The target is the Spore coat protein U domain-containing protein from Nitratireductor sp.

Target sequence: MFGNSNRGSGRKITAALSALAVSLTFSSPASAKTFEVSAGKPTVLFAIGRYDQNSCTSGRQPKYTLKQPEHGKLSVISHAVKLEKGPCKGKTMTPLWVIYHPSGGYRGRATGSISYTDYYYGDGSGVPRSRNETIILNIK

Starting nanobody: QVQLVESGGGLVRTGGSLRLSCAASGSSSDYIIWKWYRQAPGLQREWIATIYSGRPTEYASSVEGRFTGSRENEETVYLYLNNLEPEDTAVYYCEVFSLRGNRSYWGQGTQVTVSS

Structure prediction before any mutation:
């Protein structure tokens, strides 16, 4: 299910405000996910998009940049879904879907990534956050 | 362009089982998201399951544990209906999202009737 970002990322963006304080500024934590994908057909990897579970509203769609894997191709499509579970059941959201496209019949490992800006309009902050997802492909 | 045909419906007794099929007529490995719905007379259409290329199948709570969705090949998915109850009586529809067309296609439905 898309939309729910864990708050476990990074230690604390809580300001240590003294001039000599250890100011820890965190970028978004890098993460890596491994996917079992087919050498013969496209595979849906995941969706990105955020919404406020209390108000059931979403921010603007992320801007993104792909780093293509050594084998095959990643694409991003916009495809609306009706939420079928959770506190926002029945609402329509339009996430970005990350799709793997095989090529050349290659079987083995490949690595790509997606970097995107994550927006939070429902929590009142509106502060964009950078995310980077490393995509590890086990192509069979 | 793309035509979806559901089949496998019929009359079955309570507790029985059926296998529904949804077949797309167009050639392509571009069919990546398949959905099953059902609609009983006078009721709103109900989502049943979503079958992804490469991700676990998702189910509505009303059918989880009794229904199983699977992908047969690039153009065909199944929905296995087990432990059927009269409340499962409906027309069952499938929808597929095509990457190449960047759109969804719908079938005409197959009737499932569960007698008590």
């Amino acid at each position: 299910m898309f939309g729910n970002s864990n708050r476990g990322s990074g230690r604390k963006i809580t300001a240590a405000l003294s001039a000599l304080a250890v100011s820890l500024t965190f970028s978004s934590p890098a993460s890596a996910k491994t996917f079992e994908v087919s050498a013969g057909k496209p595979t849906v990897l995941f969706a990105i998009g955020r919404y406020d579970q209390n108000s059931c509203t979403s921010g603007r769609q992320p801007k993104y940049t792909l780093k293509q894997p050594e084998h095959g191709k990643l694409s991003v499509i916009s495809h609306a879904v009706k939420l079928e579970k959770g506190p926002c059941k029945g609402k329509t959201m339009t996430p970005l879907w990350v799709i793997y496209h095989p090529s050349g019949g290659y079987r083995g490992r490949a690595t790509g990534s997606i970097s995107y800006t994550d927006y939070y309009y429902g929590d009142g902050s509106g502060v964009p956050r950078s995310r980077n997802e490393t995509i590890i492909l086990n192509i069979k | 362009q793309v035509q979806l045909v559901e089949s496998g419906g019929g009359l079955v007794r309570t507790g029985g089982s059926l296998r529904l099929s949804c077949a797309a007529s167009g050639s392509s490995s571009d069919y990546i998201i398949w959905k099953w719905y059902r609609q009983a007379p006078g009721l709103q259409r109900e989502w049943i399951a979503t079958i992804y290329s490469g991700r676990p199948t998702e189910y509505a709570s009303s059918v989880e544990g009794r229904f199983t969705g699977s992908r047969e090949n690039e153009e065909t998915v199944y929905l296995y209906l087990n432990n059927l109850e009269p409340e499962d009586t409906a027309v069952y529809y499938c929808e597929v999202f095509s990457l190449r067309g960047n759109r969804s296609y719908w079938g005409q439905g197959t009737q499932v009737t569960v007698s008590s």

All structures and binding changes here are computed predictions, not laboratory measurements.

## Mutant 1: Ser29Tyr/Asp30Val

Given Ser29Tyr/Asp30Val in CDR1, the mutant is expected to bind about as well as the starting design. Position 29 gives up its packing against target Lys41, while Val30 settles onto target Pro42, which the aspartate only grazed. Binder Lys35 and Tyr37 also pick up polar contacts with target Glu84. Gains and losses apparently cancel, and the starting design remains the incumbent.

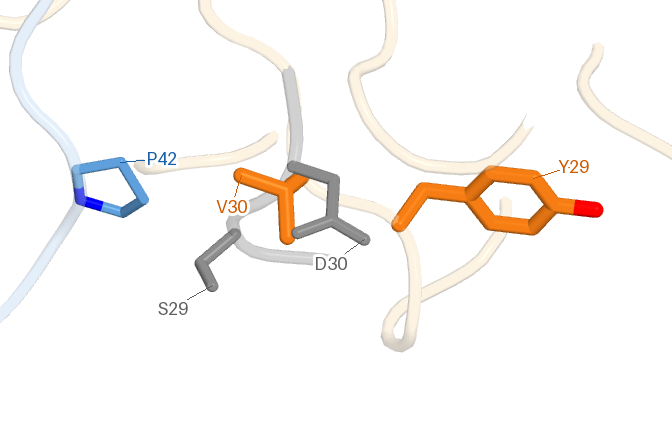
Ser29Tyr/Asp30Val near target Pro42, with the old binder overlaid on the new pose, old side chains gray, new ones orange and target residues blue. Throughout, dashed lines are the polar contacts of just the one model drawn; some don't hold up in repeat predictions, and the text doesn't count them.

## Mutant 2: Ile33Leu/Phe97Trp

Our model estimates that Ile33Leu/Phe97Trp greatly boosts binding. In CDR3, Phe97 lay against target Ile77 and His79; the larger indole packs against target His79, Trp97 and Ile99 and, unlike a phenyl ring, offers an NH for hydrogen bonding. A hydrogen bond to His79 does appear. In CDR1, Leu33 reaches the target's Trp97, whereas isoleucine made only glancing contacts.

The contacts with target Glu84 form again, but they brought no net benefit in mutant 1, so I suspect the new packing matters more. Neither swap can take sole credit, and both are carried forward.

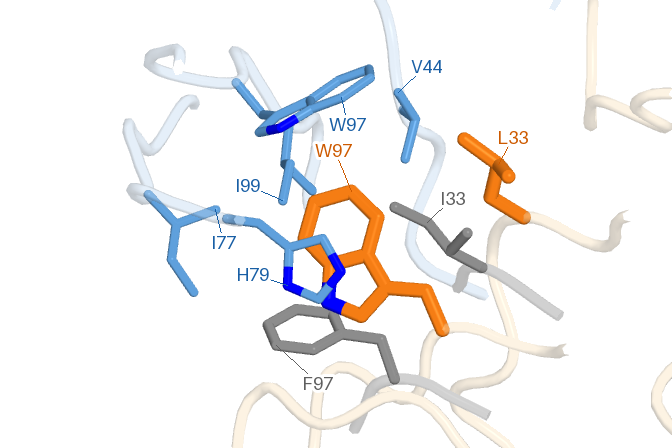
Ile33Leu/Phe97Trp with target Val44, Ile77, His79, Trp97 and Ile99.

## Mutant 3: Ser29Ala/Gly54Asn

Carrying Ser29Ala/Gly54Asn, the binder is essentially unchanged from the incumbent in predicted binding. Alanine cannot keep the hydrogen bond Ser29 now makes to target Lys41. In CDR2, Asn54 adds one to the backbone of target Glu36 and leans on target Thr43. It looks like an even trade, and neither swap is kept.

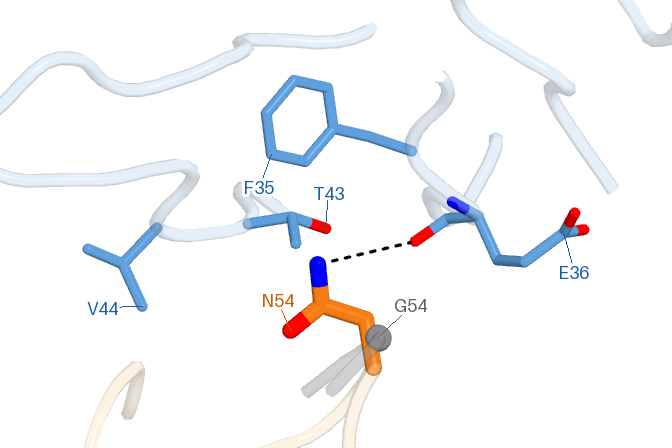
Gly54Asn with target Phe35, Glu36, Thr43 and Val44.

## Mutant 4: Ile32Val/Ser104Asp

For Ile32Val/Ser104Asp, the predicted binding outlook is positive, and this becomes the incumbent. The partners stay the same: Val32 in CDR1 still covers target Pro42 and Val44, and Asp104 in CDR3 still hydrogen-bonds to target His79. Binder Arg55 regains a hydrogen bond to the backbone of target Leu45. A carboxylate may suit the histidine better than a hydroxyl, or valine may fit more easily; the contacts do not say which.

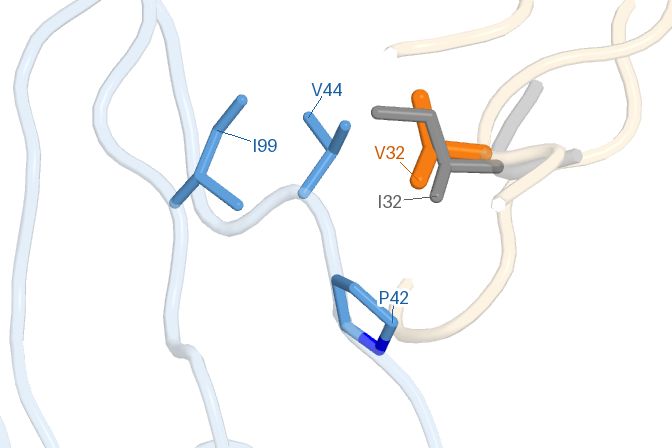
Ile32Val with target Pro42, Val44 and Ile99.

## Mutant 5: Leu33Ile/Trp97Tyr

Given Leu33Ile/Trp97Tyr, the mutant is expected to fall far short of the incumbent in binding. Ile33 still touches the target's Trp97, but binder Tyr97 does not. It lies on target Ile77 and His79, as phenylalanine did, without the hydrogen bond to His79. That points toward the lost indole, although the swaps are not separated.

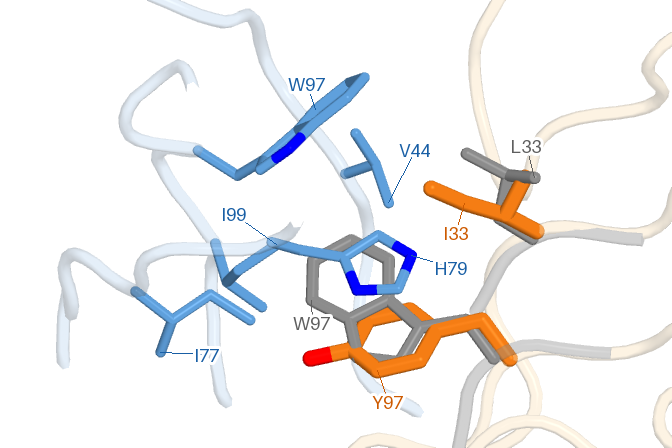
Leu33Ile/Trp97Tyr with target Val44, Ile77, His79, Trp97 and Ile99.

## Mutant 6: Arg55Tyr/Leu99Met

The model estimates that Arg55Tyr/Leu99Met sharply diminishes binding. Tyr55 in CDR2 only brushes target Leu45, losing arginine's hydrogen bond to its backbone. Met99 in CDR3 keeps leucine's partners, target Pro42 and Ile99, and adds Ile77 and His101. Touching more residues evidently need not mean fitting better.

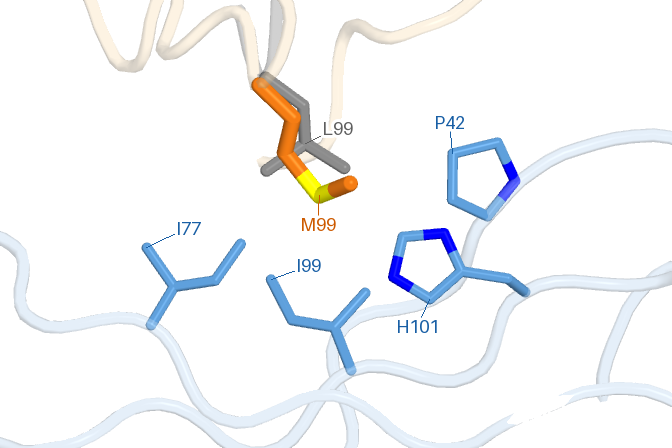
Leu99Met with target Pro42, Ile77, Ile99 and His101.

## Mutant 7: Gly54His/Asn102His

Carrying Gly54His/Asn102His, the binder is severely impaired in modelled binding relative to the incumbent. Asn102 in CDR3 hydrogen-bonded to target His79 and the backbone of Ser78; histidine merely rests on target Ile77. His54 finds no firm partner, and neighbouring Arg55 lets go of target Leu45. The lost hydrogen bonds are a plausible cause.

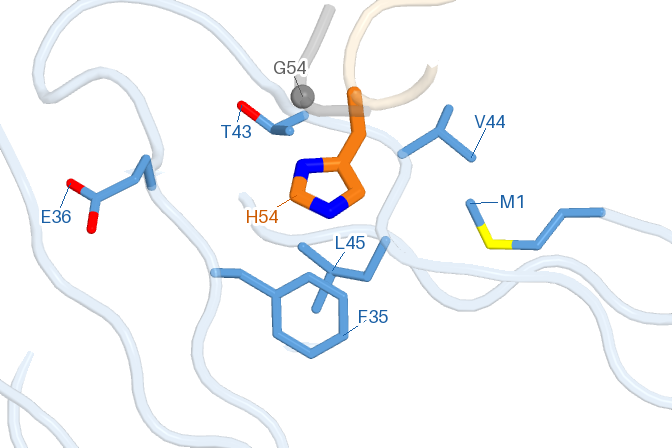
Gly54His with nearby target residues, including Glu36, Val44 and Leu45.

## Mutant 8: Gly54Asn/Arg103His

The computed binding outlook for Gly54Asn/Arg103His is strongly negative. The binder cannot be placed reliably, so there are no new contacts to read. Asn54 was tolerated in mutant 3, on an earlier background, which casts suspicion on His103 in CDR3. Yet Arg103 only skimmed target His79, so any effect may be indirect.

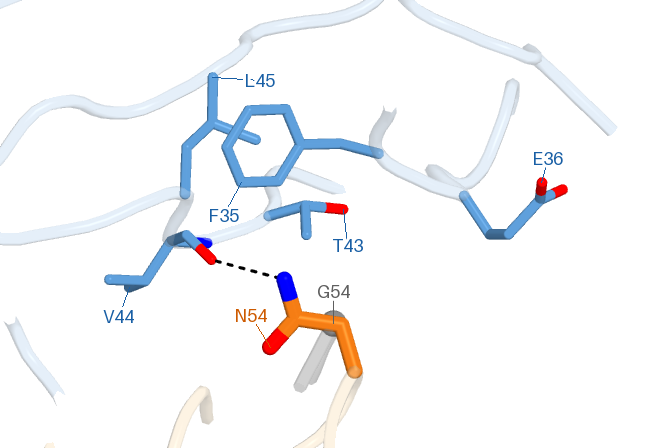
Gly54Asn with target Phe35, Glu36, Thr43, Val44 and Leu45.

## Mutant 9: Trp97Tyr/Leu99Glu

Given Trp97Tyr/Leu99Glu, binding is expected to fall well below the incumbent's. Tyr97 again lacks the hydrogen bond to target His79. Glu99 leaves target Pro42 and Ile99 to hydrogen-bond with Ser75 and His101, and the pose shifts, rearranging CDR1's packing. I infer that a charge is a poor substitute for leucine on this nonpolar patch.

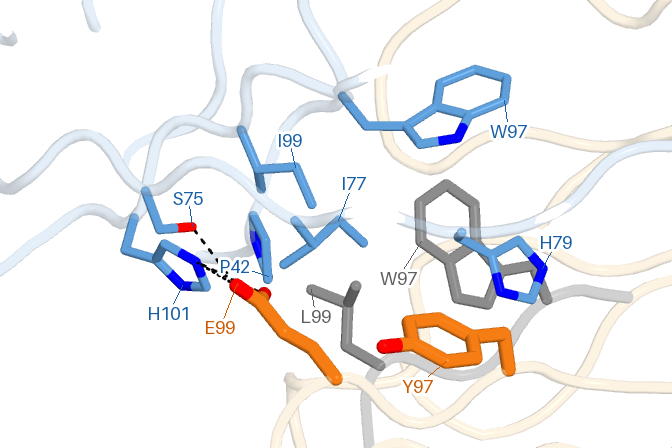
Trp97Tyr/Leu99Glu with target Pro42, Ser75, Ile77, His79, Trp97, Ile99 and His101.

## Mutant 10: Val32Leu/Asn102His

Our model estimates that Val32Leu/Asn102His weakens binding greatly. Leu32 retains target Pro42 and Val44 and also reaches Ile99, while His102 again exchanges the hydrogen bonds to target Ser78 and His79 for packing on Ile77. The echo of mutant 7 implicates His102, though crowding by Leu32 remains possible.

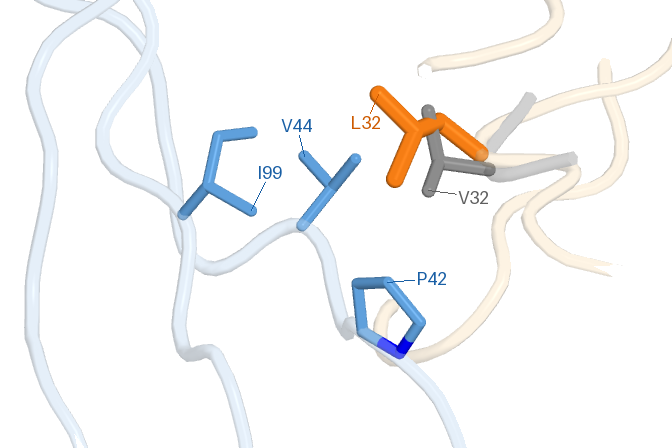
Val32Leu with target Pro42, Val44 and Ile99.

## Mutant 11: Arg103Ser/Asp104Leu

Carrying Arg103Ser/Asp104Leu, the binder is predicted to bind less well than the incumbent. Ser103 has no lasting target contact, where arginine had a marginal one. Leu104 still meets target His79, but its side chain cannot hydrogen-bond as aspartate did. This fits a preference for a polar partner there, although losing Arg103 may contribute.

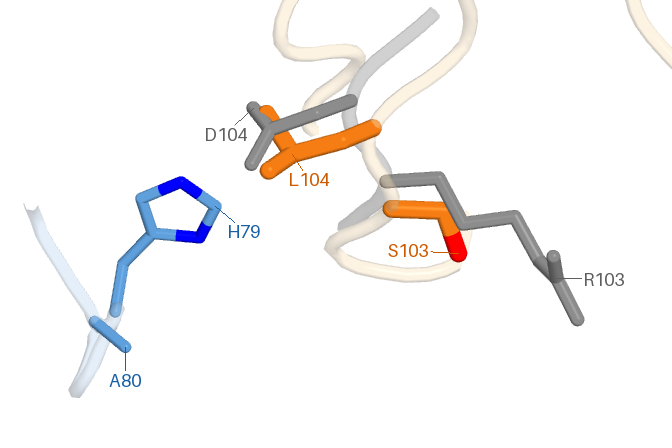
Arg103Ser/Asp104Leu with target His79 and Ala80.

## Mutant 12: Lys35Asp/Arg55Leu

For Lys35Asp/Arg55Leu, the predicted binding outlook is very poor. No trustworthy pose emerges, so we can only reason from what is removed. Lys35 in CDR1 formed a salt bridge with target Glu84, which aspartate would probably repel, and leucine has no polar group to replace Arg55's bond to the target's Leu45 backbone.

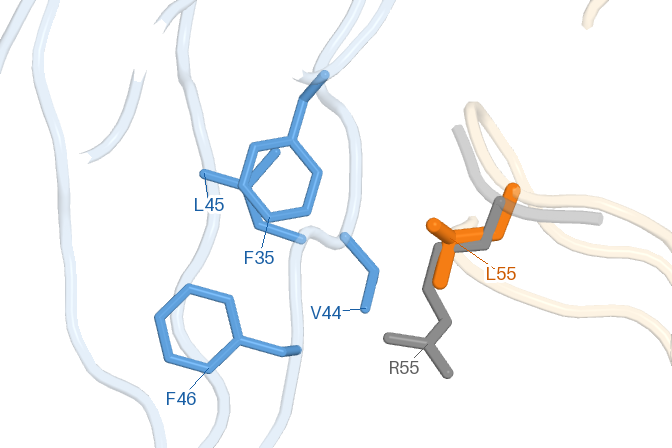
Arg55Leu, overlaid on the earlier design's pose, with target Phe35, Val44, Leu45 and Phe46.

## Mutant 13: Leu33Phe/Leu99Tyr

Given Leu33Phe/Leu99Tyr, the mutant is expected to trail the incumbent in binding by a wide margin. Phe33 stays on the target's Trp97, while Tyr99 abandons target Pro42 and Ile99 for Ile77 and His101, hydrogen-bonding to the latter. Rigid aromatic rings may be too bulky for one or both leucine sites.

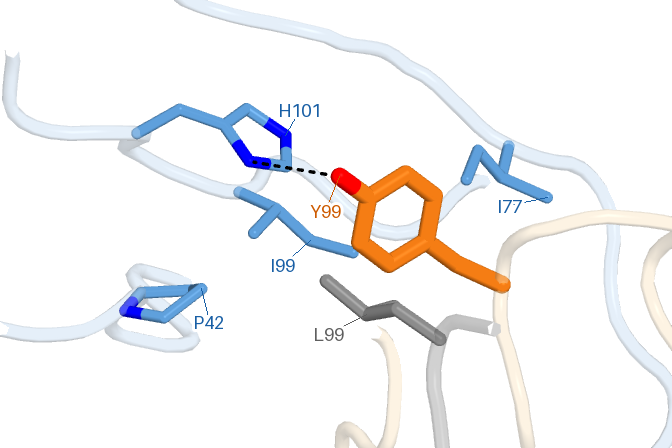
Leu99Tyr with target Pro42, Ile77, Ile99 and His101.

## Mutant 14: Trp97Tyr/Asn102Asp

The model estimates that Trp97Tyr/Asn102Asp reduces binding steeply. It finds no dependable pose. Both original residues hydrogen-bonded to target His79, and aspartate lacks asparagine's donor group, so the pair may undo CDR3's hold on that histidine.

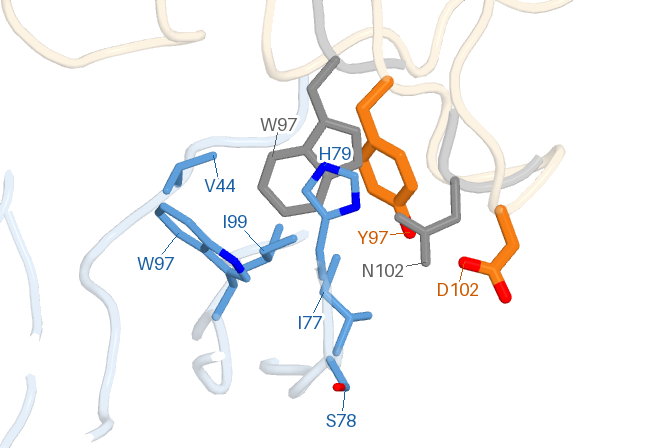
Trp97Tyr/Asn102Asp with target Val44, Ile77, Ser78, His79, Trp97 and Ile99.

## Mutant 15: Leu33Thr/Trp97Thr

Carrying Leu33Thr/Trp97Thr, the binder is far weaker than the incumbent in computed binding. Its placement is again too uncertain to interpret. Both old side chains lay against the target's Trp97, and small, polar threonines presumably leave that aromatic surface uncovered.

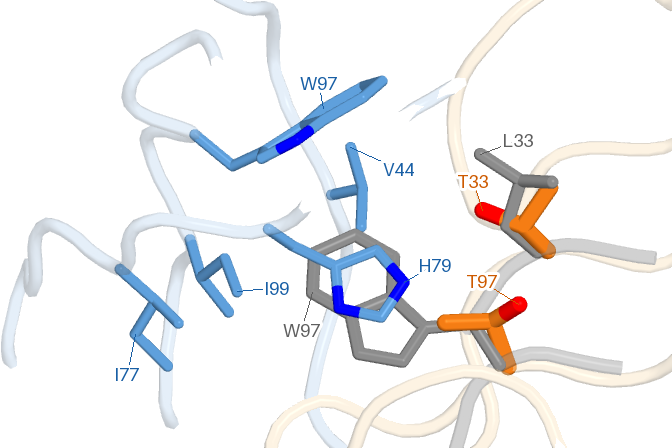
Leu33Thr/Trp97Thr, overlaid on the earlier design's pose, with target Val44, Ile77, His79, Trp97 and Ile99.

## Mutant 16: Ser53Arg/Tyr59Phe

The modelled binding outlook for Ser53Arg/Tyr59Phe is positive, and both CDR2 swaps are kept. Ser53 hydrogen-bonded to the backbone of target Val44. The longer arginine lies along target Ser38 and Thr43, hydrogen-bonding to Thr43 and the backbone of Pro42. Position 59 loses its backbone hydrogen bond to target Lys85.

Elsewhere, binder Trp97 and Asn102 gain packing on target Ile77, while Leu33 slips off the target's Trp97. Arginine's reach is the likelier source of the gain, but it is not tested alone.

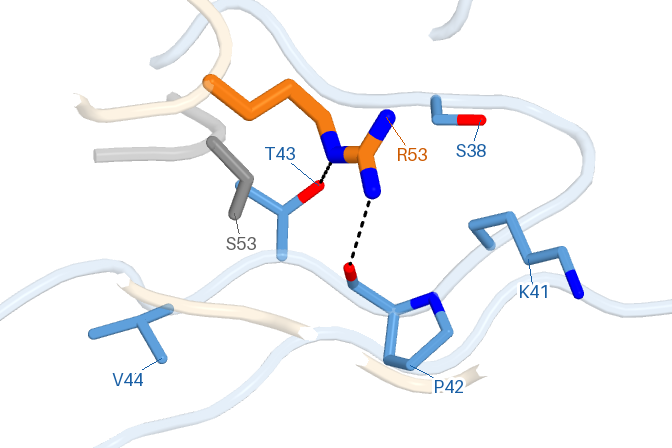
Ser53Arg with target Ser38, Lys41, Pro42, Thr43 and Val44.

## What the predictions favor

Mutant 16 is the best design overall, with a confidently modelled interface and far better predicted binding than the start. It carries Ile32Val/Ile33Leu/Ser53Arg/Tyr59Phe/Phe97Trp/Ser104Asp.

Final sequence: QVQLVESGGGLVRTGGSLRLSCAASGSSSDYVLWKWYRQAPGLQREWIATIYRGRPTEFASSVEGRFTGSRENEETVYLYLNNLEPEDTAVYYCEVWSLRGNRDYWGQGTQVTVSS

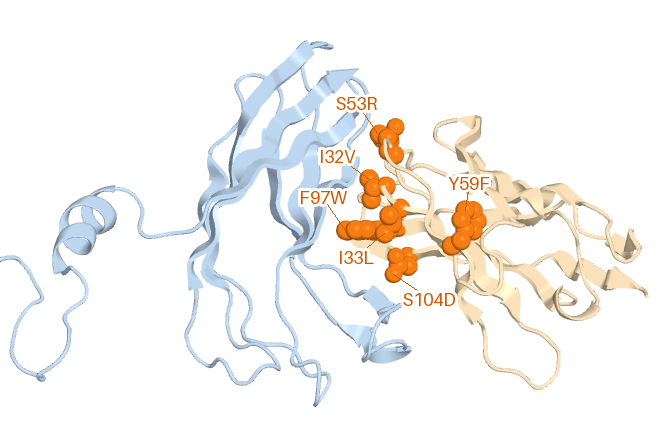
The final complex, with the target pale blue, the binder pale orange and side chains that differ from the start as orange spheres.

Since the swaps come in pairs, preferences at single positions are inferences. The predictions favor covering the target's nonpolar patch of Pro42, Val44, Ile77, Trp97 and Ile99 with a tryptophan at binder position 97, supported by aliphatic side chains: valine at 32 and leucine at 33 and 99. Beside that patch, they favor surrounding target His79 with hydrogen-bonding partners, namely binder Trp97, Asn102 and Asp104.

At the rim, the favored side chains are polar. Binder Arg53 reaches target Thr43 and the Pro42 backbone, binder Ser29 and Asp30 meet target Lys41, and binder Lys35 and Tyr37 meet target Glu84. Of these positions, 29 and 30 appear forgiving.

The predictions argue against shrinking binder Trp97, replacing Asn102, putting an acid opposite target Glu84, or giving binder position 99 a longer, aromatic or charged side chain. Binder Arg55 and Arg103 are also safer left alone, although neither makes a firm contact in the final model.